Binder design against a Mog1p/PsbP-like protein

The target is a Mog1p/PsbP-like protein from Ustilaginomycotina, possibly a single domain of it.

Target sequence: MSETRDLFGGAITAQFPTGFLDASQLRQVPDNQEVLIRNDSDVSCIIEVLQLATEEGAGQDLDKAIRFHFGSLAHDNSASSSNIESVRHLEPAPSTVQHEEPAPTPRPSLLVGTQVIKKFGKATEPDDLVRIRLALWRLEGKSVDLVMSLNEPLPRGTAAEAAPSADLDAAFEQAAASLKIRDWSLFA

Starting minibinder: MLSYSGFRSEYARQLFLAFRLLIYLRELEANGEEIDEEEIREEFEDLDDETFDRVLSFFRRQAR

Nothing here is tested at the bench: every structure and every effect on binding is a model's prediction.

Round 1. Q: The starting binder has no reliable pose, so Arg13, in its first helix, has no known partner. Is predicted binding gained or reduced with Arg13Glu? A: Gained, and this becomes the parent sequence. Glu13 packs on the target's Phe120 and forms a salt bridge with Lys122. Reversing the charge probably turns repulsion from that lysine into attraction.

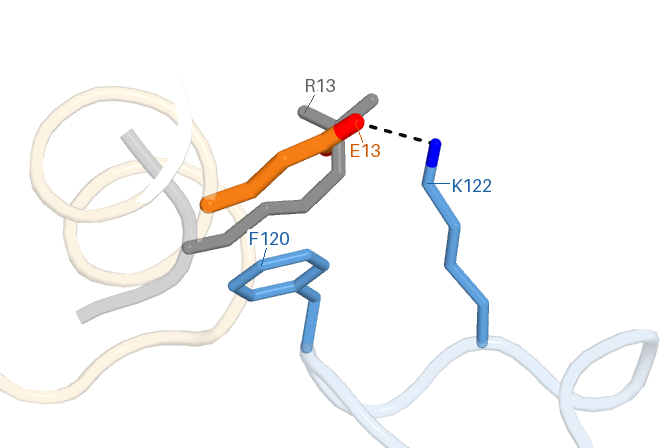
Arg13Glu beside the target's Phe120 and Lys122, with the old side chain gray, the new one orange and target residues blue. Throughout, dashed lines are the polar contacts of just the one model drawn; the description keeps to bonds found in a majority of the models.

Round 2. Q: Gln14, in the first helix, rests against the target's Arg27. Is predicted binding stronger or weaker with Gln14Trp? A: Weaker, so Gln14 stays. The variant has no dependable pose; perhaps a rigid indole cannot fit where flexible glutamine does.

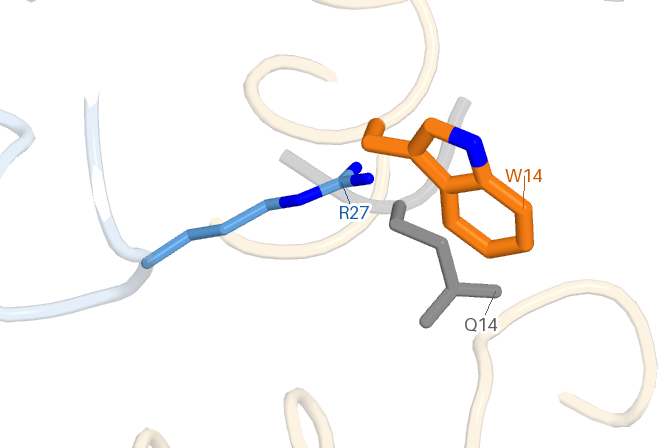
Gln14Trp and the target's Arg27.

Round 3. Q: Loop residue Ser5 grazes the target's Asp76, and first-helix Ala12 grazes its Phe120. Would Ser5Gly + Ala12Met be worth keeping for binding? A: Not especially; predicted binding barely changes, and neither swap is kept. Gly5 makes a backbone hydrogen bond to the target's Glu48, and Met12 packs on Ile46. Elsewhere, gains such as binder Tyr4 on target Leu73 may be offset by losses such as binder Leu22 on target Leu26.

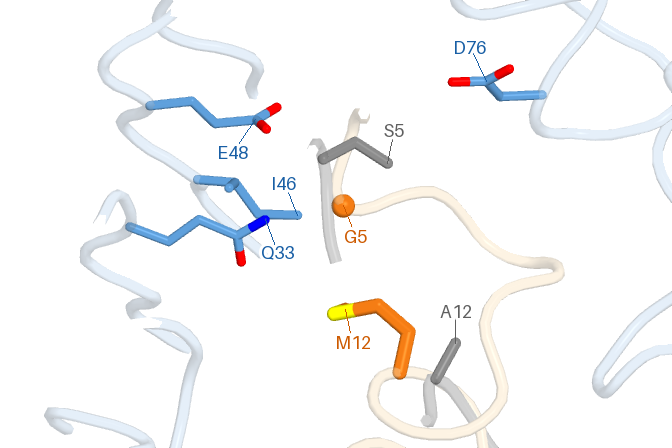
Ser5Gly + Ala12Met with the target's Gln33, Ile46, Glu48 and Asp76.

Round 4. Q: First-helix Phe16 packs on the target's Ser44 and Phe120, while loop residue Asp48 forms a salt bridge with its Arg27. Would Phe16His + Asp48His be preferred over the parent sequence for engaging the target? A: No, the parent is predicted to bind better and stays. No reliable pose emerges. One swap makes a hydrophobic ring polar and the other removes a negative charge, so either could be responsible.

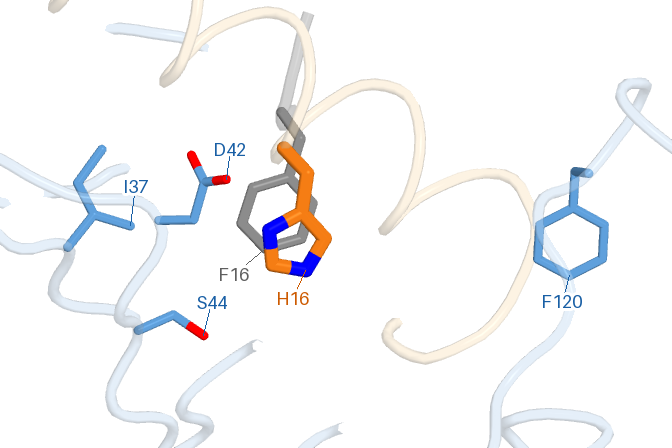
Phe16His with the target's Ile37, Asp42, Ser44 and Phe120.

Round 5. Q: Tyr4, in the opening loop, hydrogen-bonds through its backbone to the target's Gln33. Which is predicted to bind more tightly, the Tyr4Met variant or the parent sequence? A: Neither; they look equivalent, and Tyr4 stays. Met4 only brushes the target's Asn32, and binder Met1 leaves target Gln51. These contacts do not explain why the swap is tolerated.

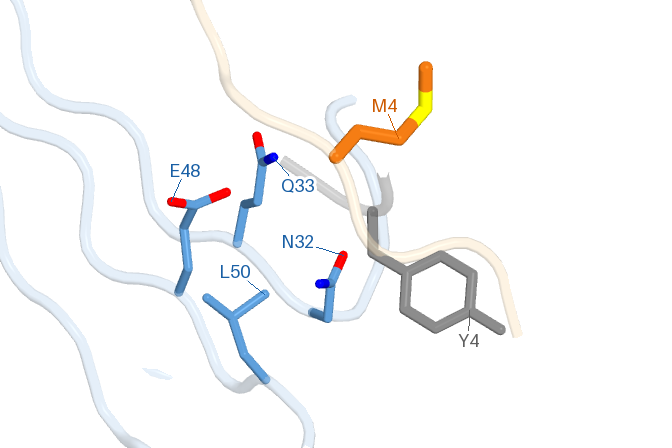
Tyr4Met with the target's Asn32, Gln33, Glu48 and Leu50.

Round 6. Q: Phe7, in the same loop, packs on the target's Ile46. Is complex formation favored or disfavored by Phe7Met? A: Neither, by prediction, so Phe7 remains. Met7 lightly touches the target's Gln33 and Ile46, suggesting that the ring is not essential in this pose.

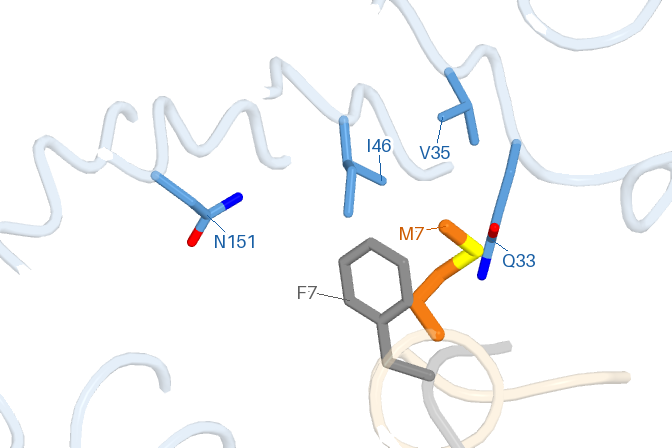
Phe7Met with the target's Gln33, Val35, Ile46 and Asn151.

Round 7. Q: Glu13 lies against the target's Phe120 and pairs with Lys122. Is predicted binding gained or reduced with Glu13Asp? A: Reduced, and Glu13 is retained. The pose becomes uncertain although the charge is the same. Aspartate is one carbon shorter and less suited to helices, so reach or helix stability may matter too.

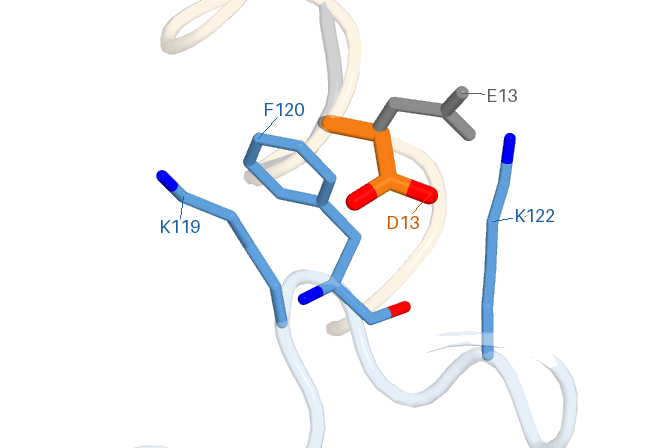
Glu13Asp, laid onto the earlier design's pose, with the target's Lys119, Phe120 and Lys122.

Round 8. Q: Ile23, in the first helix, just reaches the target's Asn39. Is predicted binding stronger or weaker with Ile23Asn? A: Neither; it is about equal, and the parent sequence stands. Asn23 makes the same faint contact, while binder Arg54 settles on target Gln25. Position 23 seems too peripheral for its polarity to matter much.

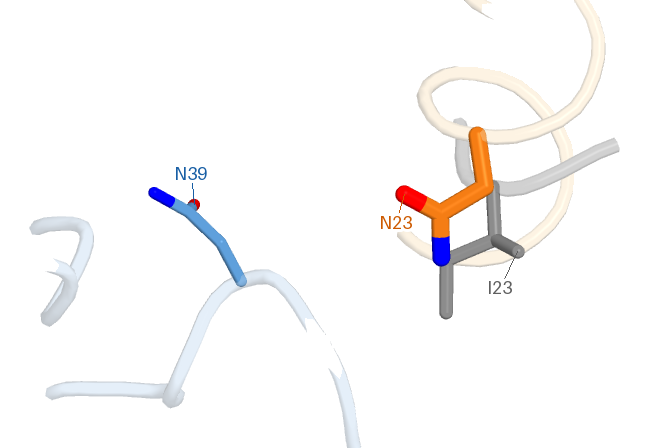
Ile23Asn and the target's Asn39.

Round 9. Q: First-helix Phe19 packs on the target's Leu21, Leu26, Ile37, Arg38 and Asn39. Would Phe19Arg be worth keeping? A: Yes, predicted binding improves, giving a new parent sequence. Arg19 still packs on the target's Ile37, hydrogen-bonds to the backbone of Arg38 and Ser41, and forms a salt bridge with Asp42. Arginine likely suits this boundary because its stem covers a hydrophobic strand residue while its tip reaches an acidic loop.

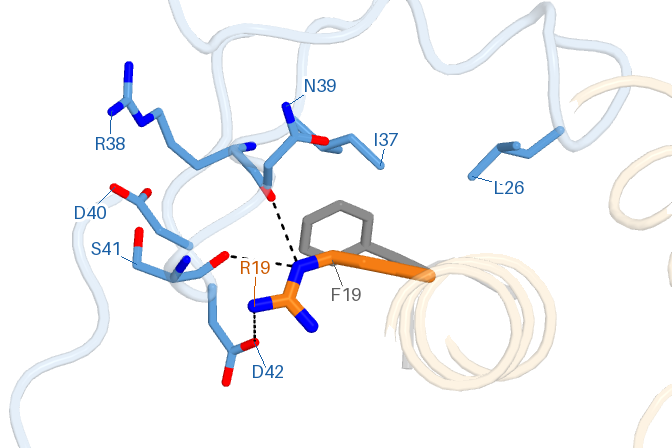
Phe19Arg with the target's Leu26 and the stretch from Ile37 to Asp42.

Round 10. Q: Tyr4 now makes its backbone hydrogen bond to the target's Glu48, and third-helix Val55 packs on its Leu26. Would Tyr4Val + Val55Ile be preferred over the parent sequence? A: No, the parent is expected to bind better, and both swaps are dropped. The variant finds no trustworthy pose. Lost bulk at position 4 or crowding at 55 could be the cause.

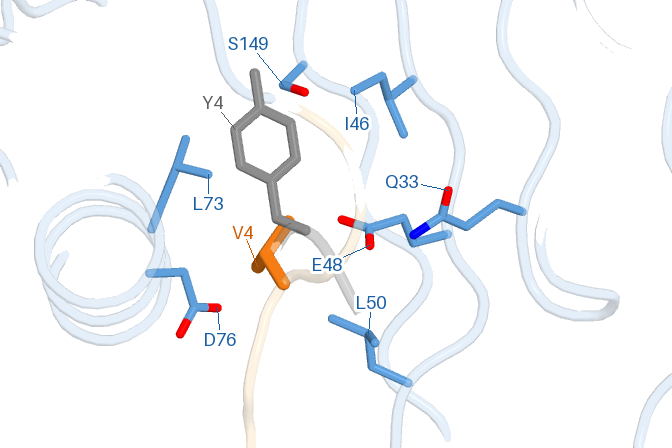
Tyr4Val amid target residues including Gln33, Ile46, Glu48, Leu50 and Leu73.

Round 11. Q: Leu15, in the first helix, sits on the target's Ala23 and Ile37. Which is predicted to bind more tightly, the Leu15Tyr variant or the parent sequence? A: The parent, which stays. Tyr15 keeps the target's Ala23 but trades Ile37 for Arg27 and Val29. Binder Tyr11 loses target Val29, and binder Leu22 loses target Leu26. The ring is probably too large for leucine's place and displaces its neighbors.

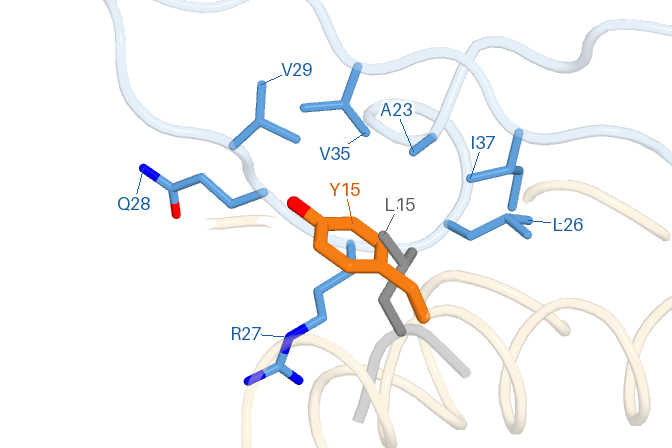
Leu15Tyr amid target residues including Ala23, Arg27, Val29 and Ile37.

Round 12. Q: Tyr4 still has its backbone bond to the target's Glu48. Is complex formation favored or disfavored by Tyr4Ala alone? A: Disfavored in the model, so Tyr4 stays. Ala4 holds no lasting contact, and binder Phe16 loses target Asp42. Since methionine is tolerated in an earlier parent, a large side chain may be what positions this loop.

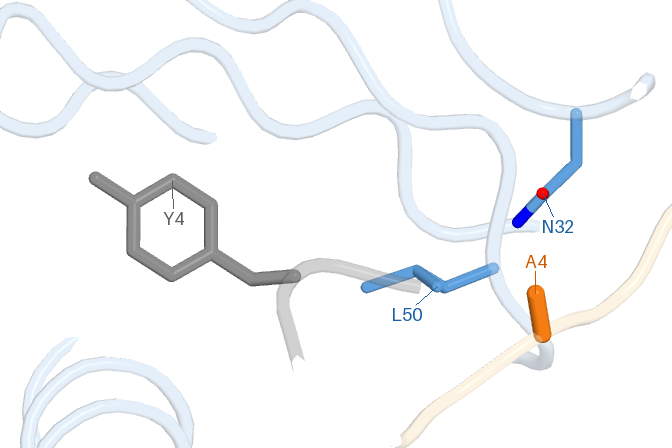
Tyr4Ala, with the old binder laid onto the new pose, beside the target's Asn32 and Leu50.

Round 13. Q: Val55 packs on the target's helical Leu26. Is predicted binding gained or reduced with Val55Thr alone? A: Gained, and Thr55 joins the parent sequence. It packs on the same leucine, while binder Leu22 loses its contact there. Threonine keeps valine's shape and adds a hydroxyl, but the contacts do not account for the gain.

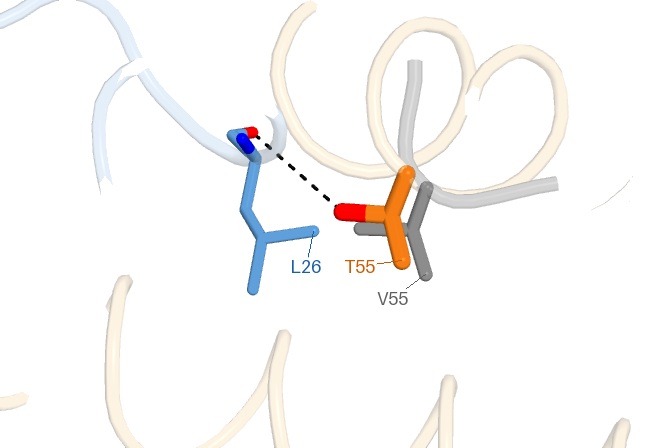
Val55Thr and the target's Leu26.

Round 14. Q: First-helix Tyr11 packs on the target's Arg27 and Val29, and third-helix Thr51 both packs on and hydrogen-bonds to that arginine. Is predicted binding stronger or weaker with Tyr11Asp + Thr51Ser? A: Stronger, and both swaps carry forward. Asp11 forms a salt bridge with the target's Arg27, and Ser51 keeps the hydrogen bond. Binder Leu15 also packs on Arg27, and binder Leu22 regains target Leu26. The added charge pairing plausibly helps, though neither swap is tested alone.

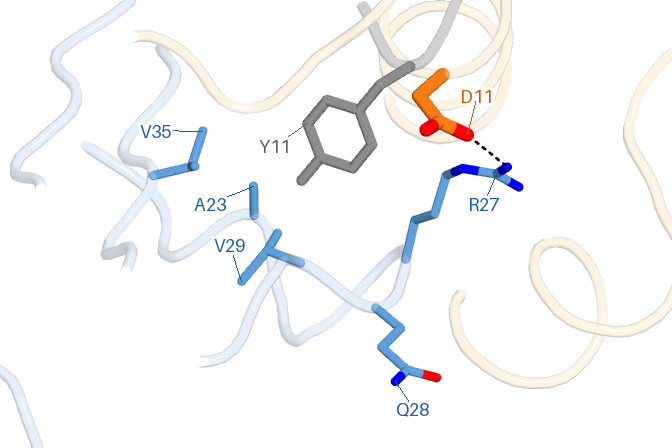
Tyr11Asp with the target's Ala23, Arg27, Gln28, Val29 and Val35.

Round 15. Q: Phe16 packs on the target's Phe120. Would Phe16Val be worth keeping? A: No, predicted binding declines, so Phe16 remains. Val16 merely skims the target's Asp42 and the pose shifts, breaking the Glu13 salt bridge to target Lys122 and pulling binder Leu15 off target Ile37. A large hydrophobic side chain here probably helps seat the helix.

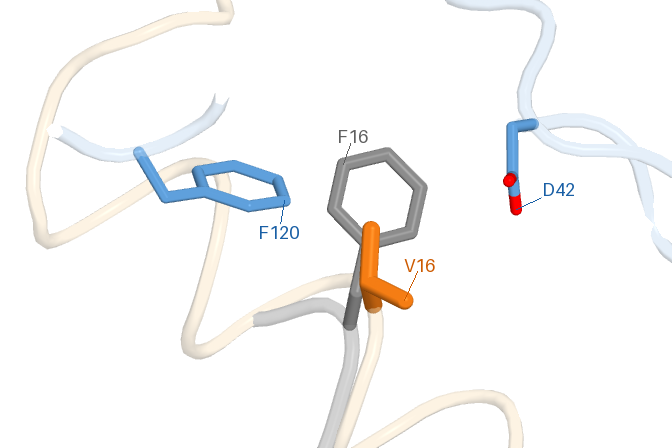
Phe16Val with the target's Asp42 and Phe120.

Round 16. Q: Ala12 now packs on the target's Phe120, while third-helix Gln62 has no steady partner. Would Ala12Met + Gln62Leu be preferred over the parent sequence? A: Yes, it is predicted to bind far better, and both swaps are kept. Met12 packs on the target's Ser44; Leu62 has no steady partner either. The pose shifts: binder Leu2 lands on target Gln28 and Pro30, and binder Tyr4 leaves target Leu50 and Ser72 to hydrogen-bond with Arg27. The Glu13 salt bridge disappears. This reseating may explain the gain, but neither swap can claim it alone, and round 3 includes Ala12Met without a net benefit.

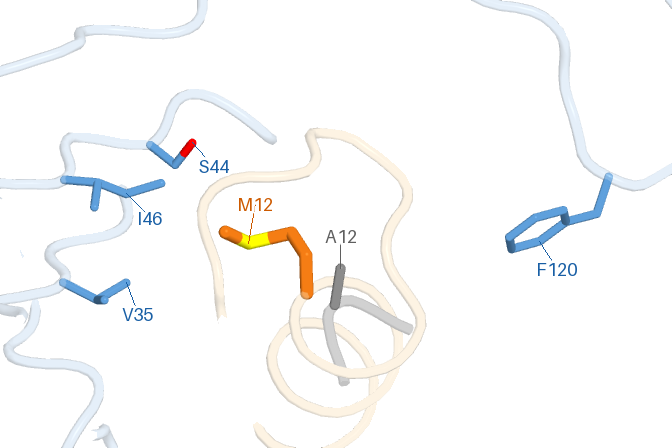
Ala12Met with the target's Val35, Ser44, Ile46 and Phe120.

The best design carries Tyr11Asp + Ala12Met + Arg13Glu + Phe19Arg + Thr51Ser + Val55Thr + Gln62Leu. It has a confidently modelled interface and is predicted to bind far better than the start.

Final minibinder: MLSYSGFRSEDMEQLFLARRLLIYLRELEANGEEIDEEEIREEFEDLDDESFDRTLSFFRRLAR

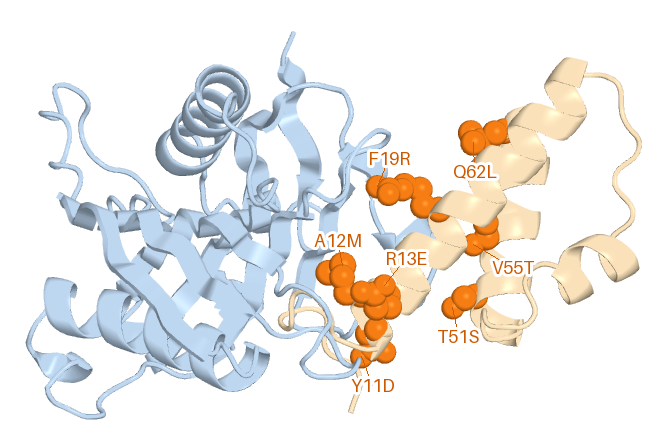
The final complex, with the target pale blue, the binder pale orange and side chains that differ from the start as orange spheres.

What does this target want? The predictions favor surrounding its Arg27 with acidic and small polar groups: binder Asp11, Asp48 and Ser51, joined by Tyr4. Beside these, binder Leu15, Ala18, Thr55 and Phe58 pack on the target's Leu26, with Thr55 also hydrogen-bonding to its backbone, while binder Arg54 and Arg61 engage target Gln25. Over the target's Ile37, they favor leucine at binder position 15, a large hydrophobic ring at 16, and an arginine at 19 that reaches target Asp42.

In the binder's opening loop, they favor bulk at position 4. In the final pose, Phe7 lies on the target's Ile117, Val130 and Pro153, and Arg8 pairs with target Asp128, though no swap tests these contacts. Glutamate is favored at binder position 13 in the earlier poses, but its salt bridge is absent from the final one.

The predictions argue against enlarging binder positions 14 or 15 to aromatic rings, shrinking 4 to alanine or 16 to valine, and shortening Glu13 to aspartate.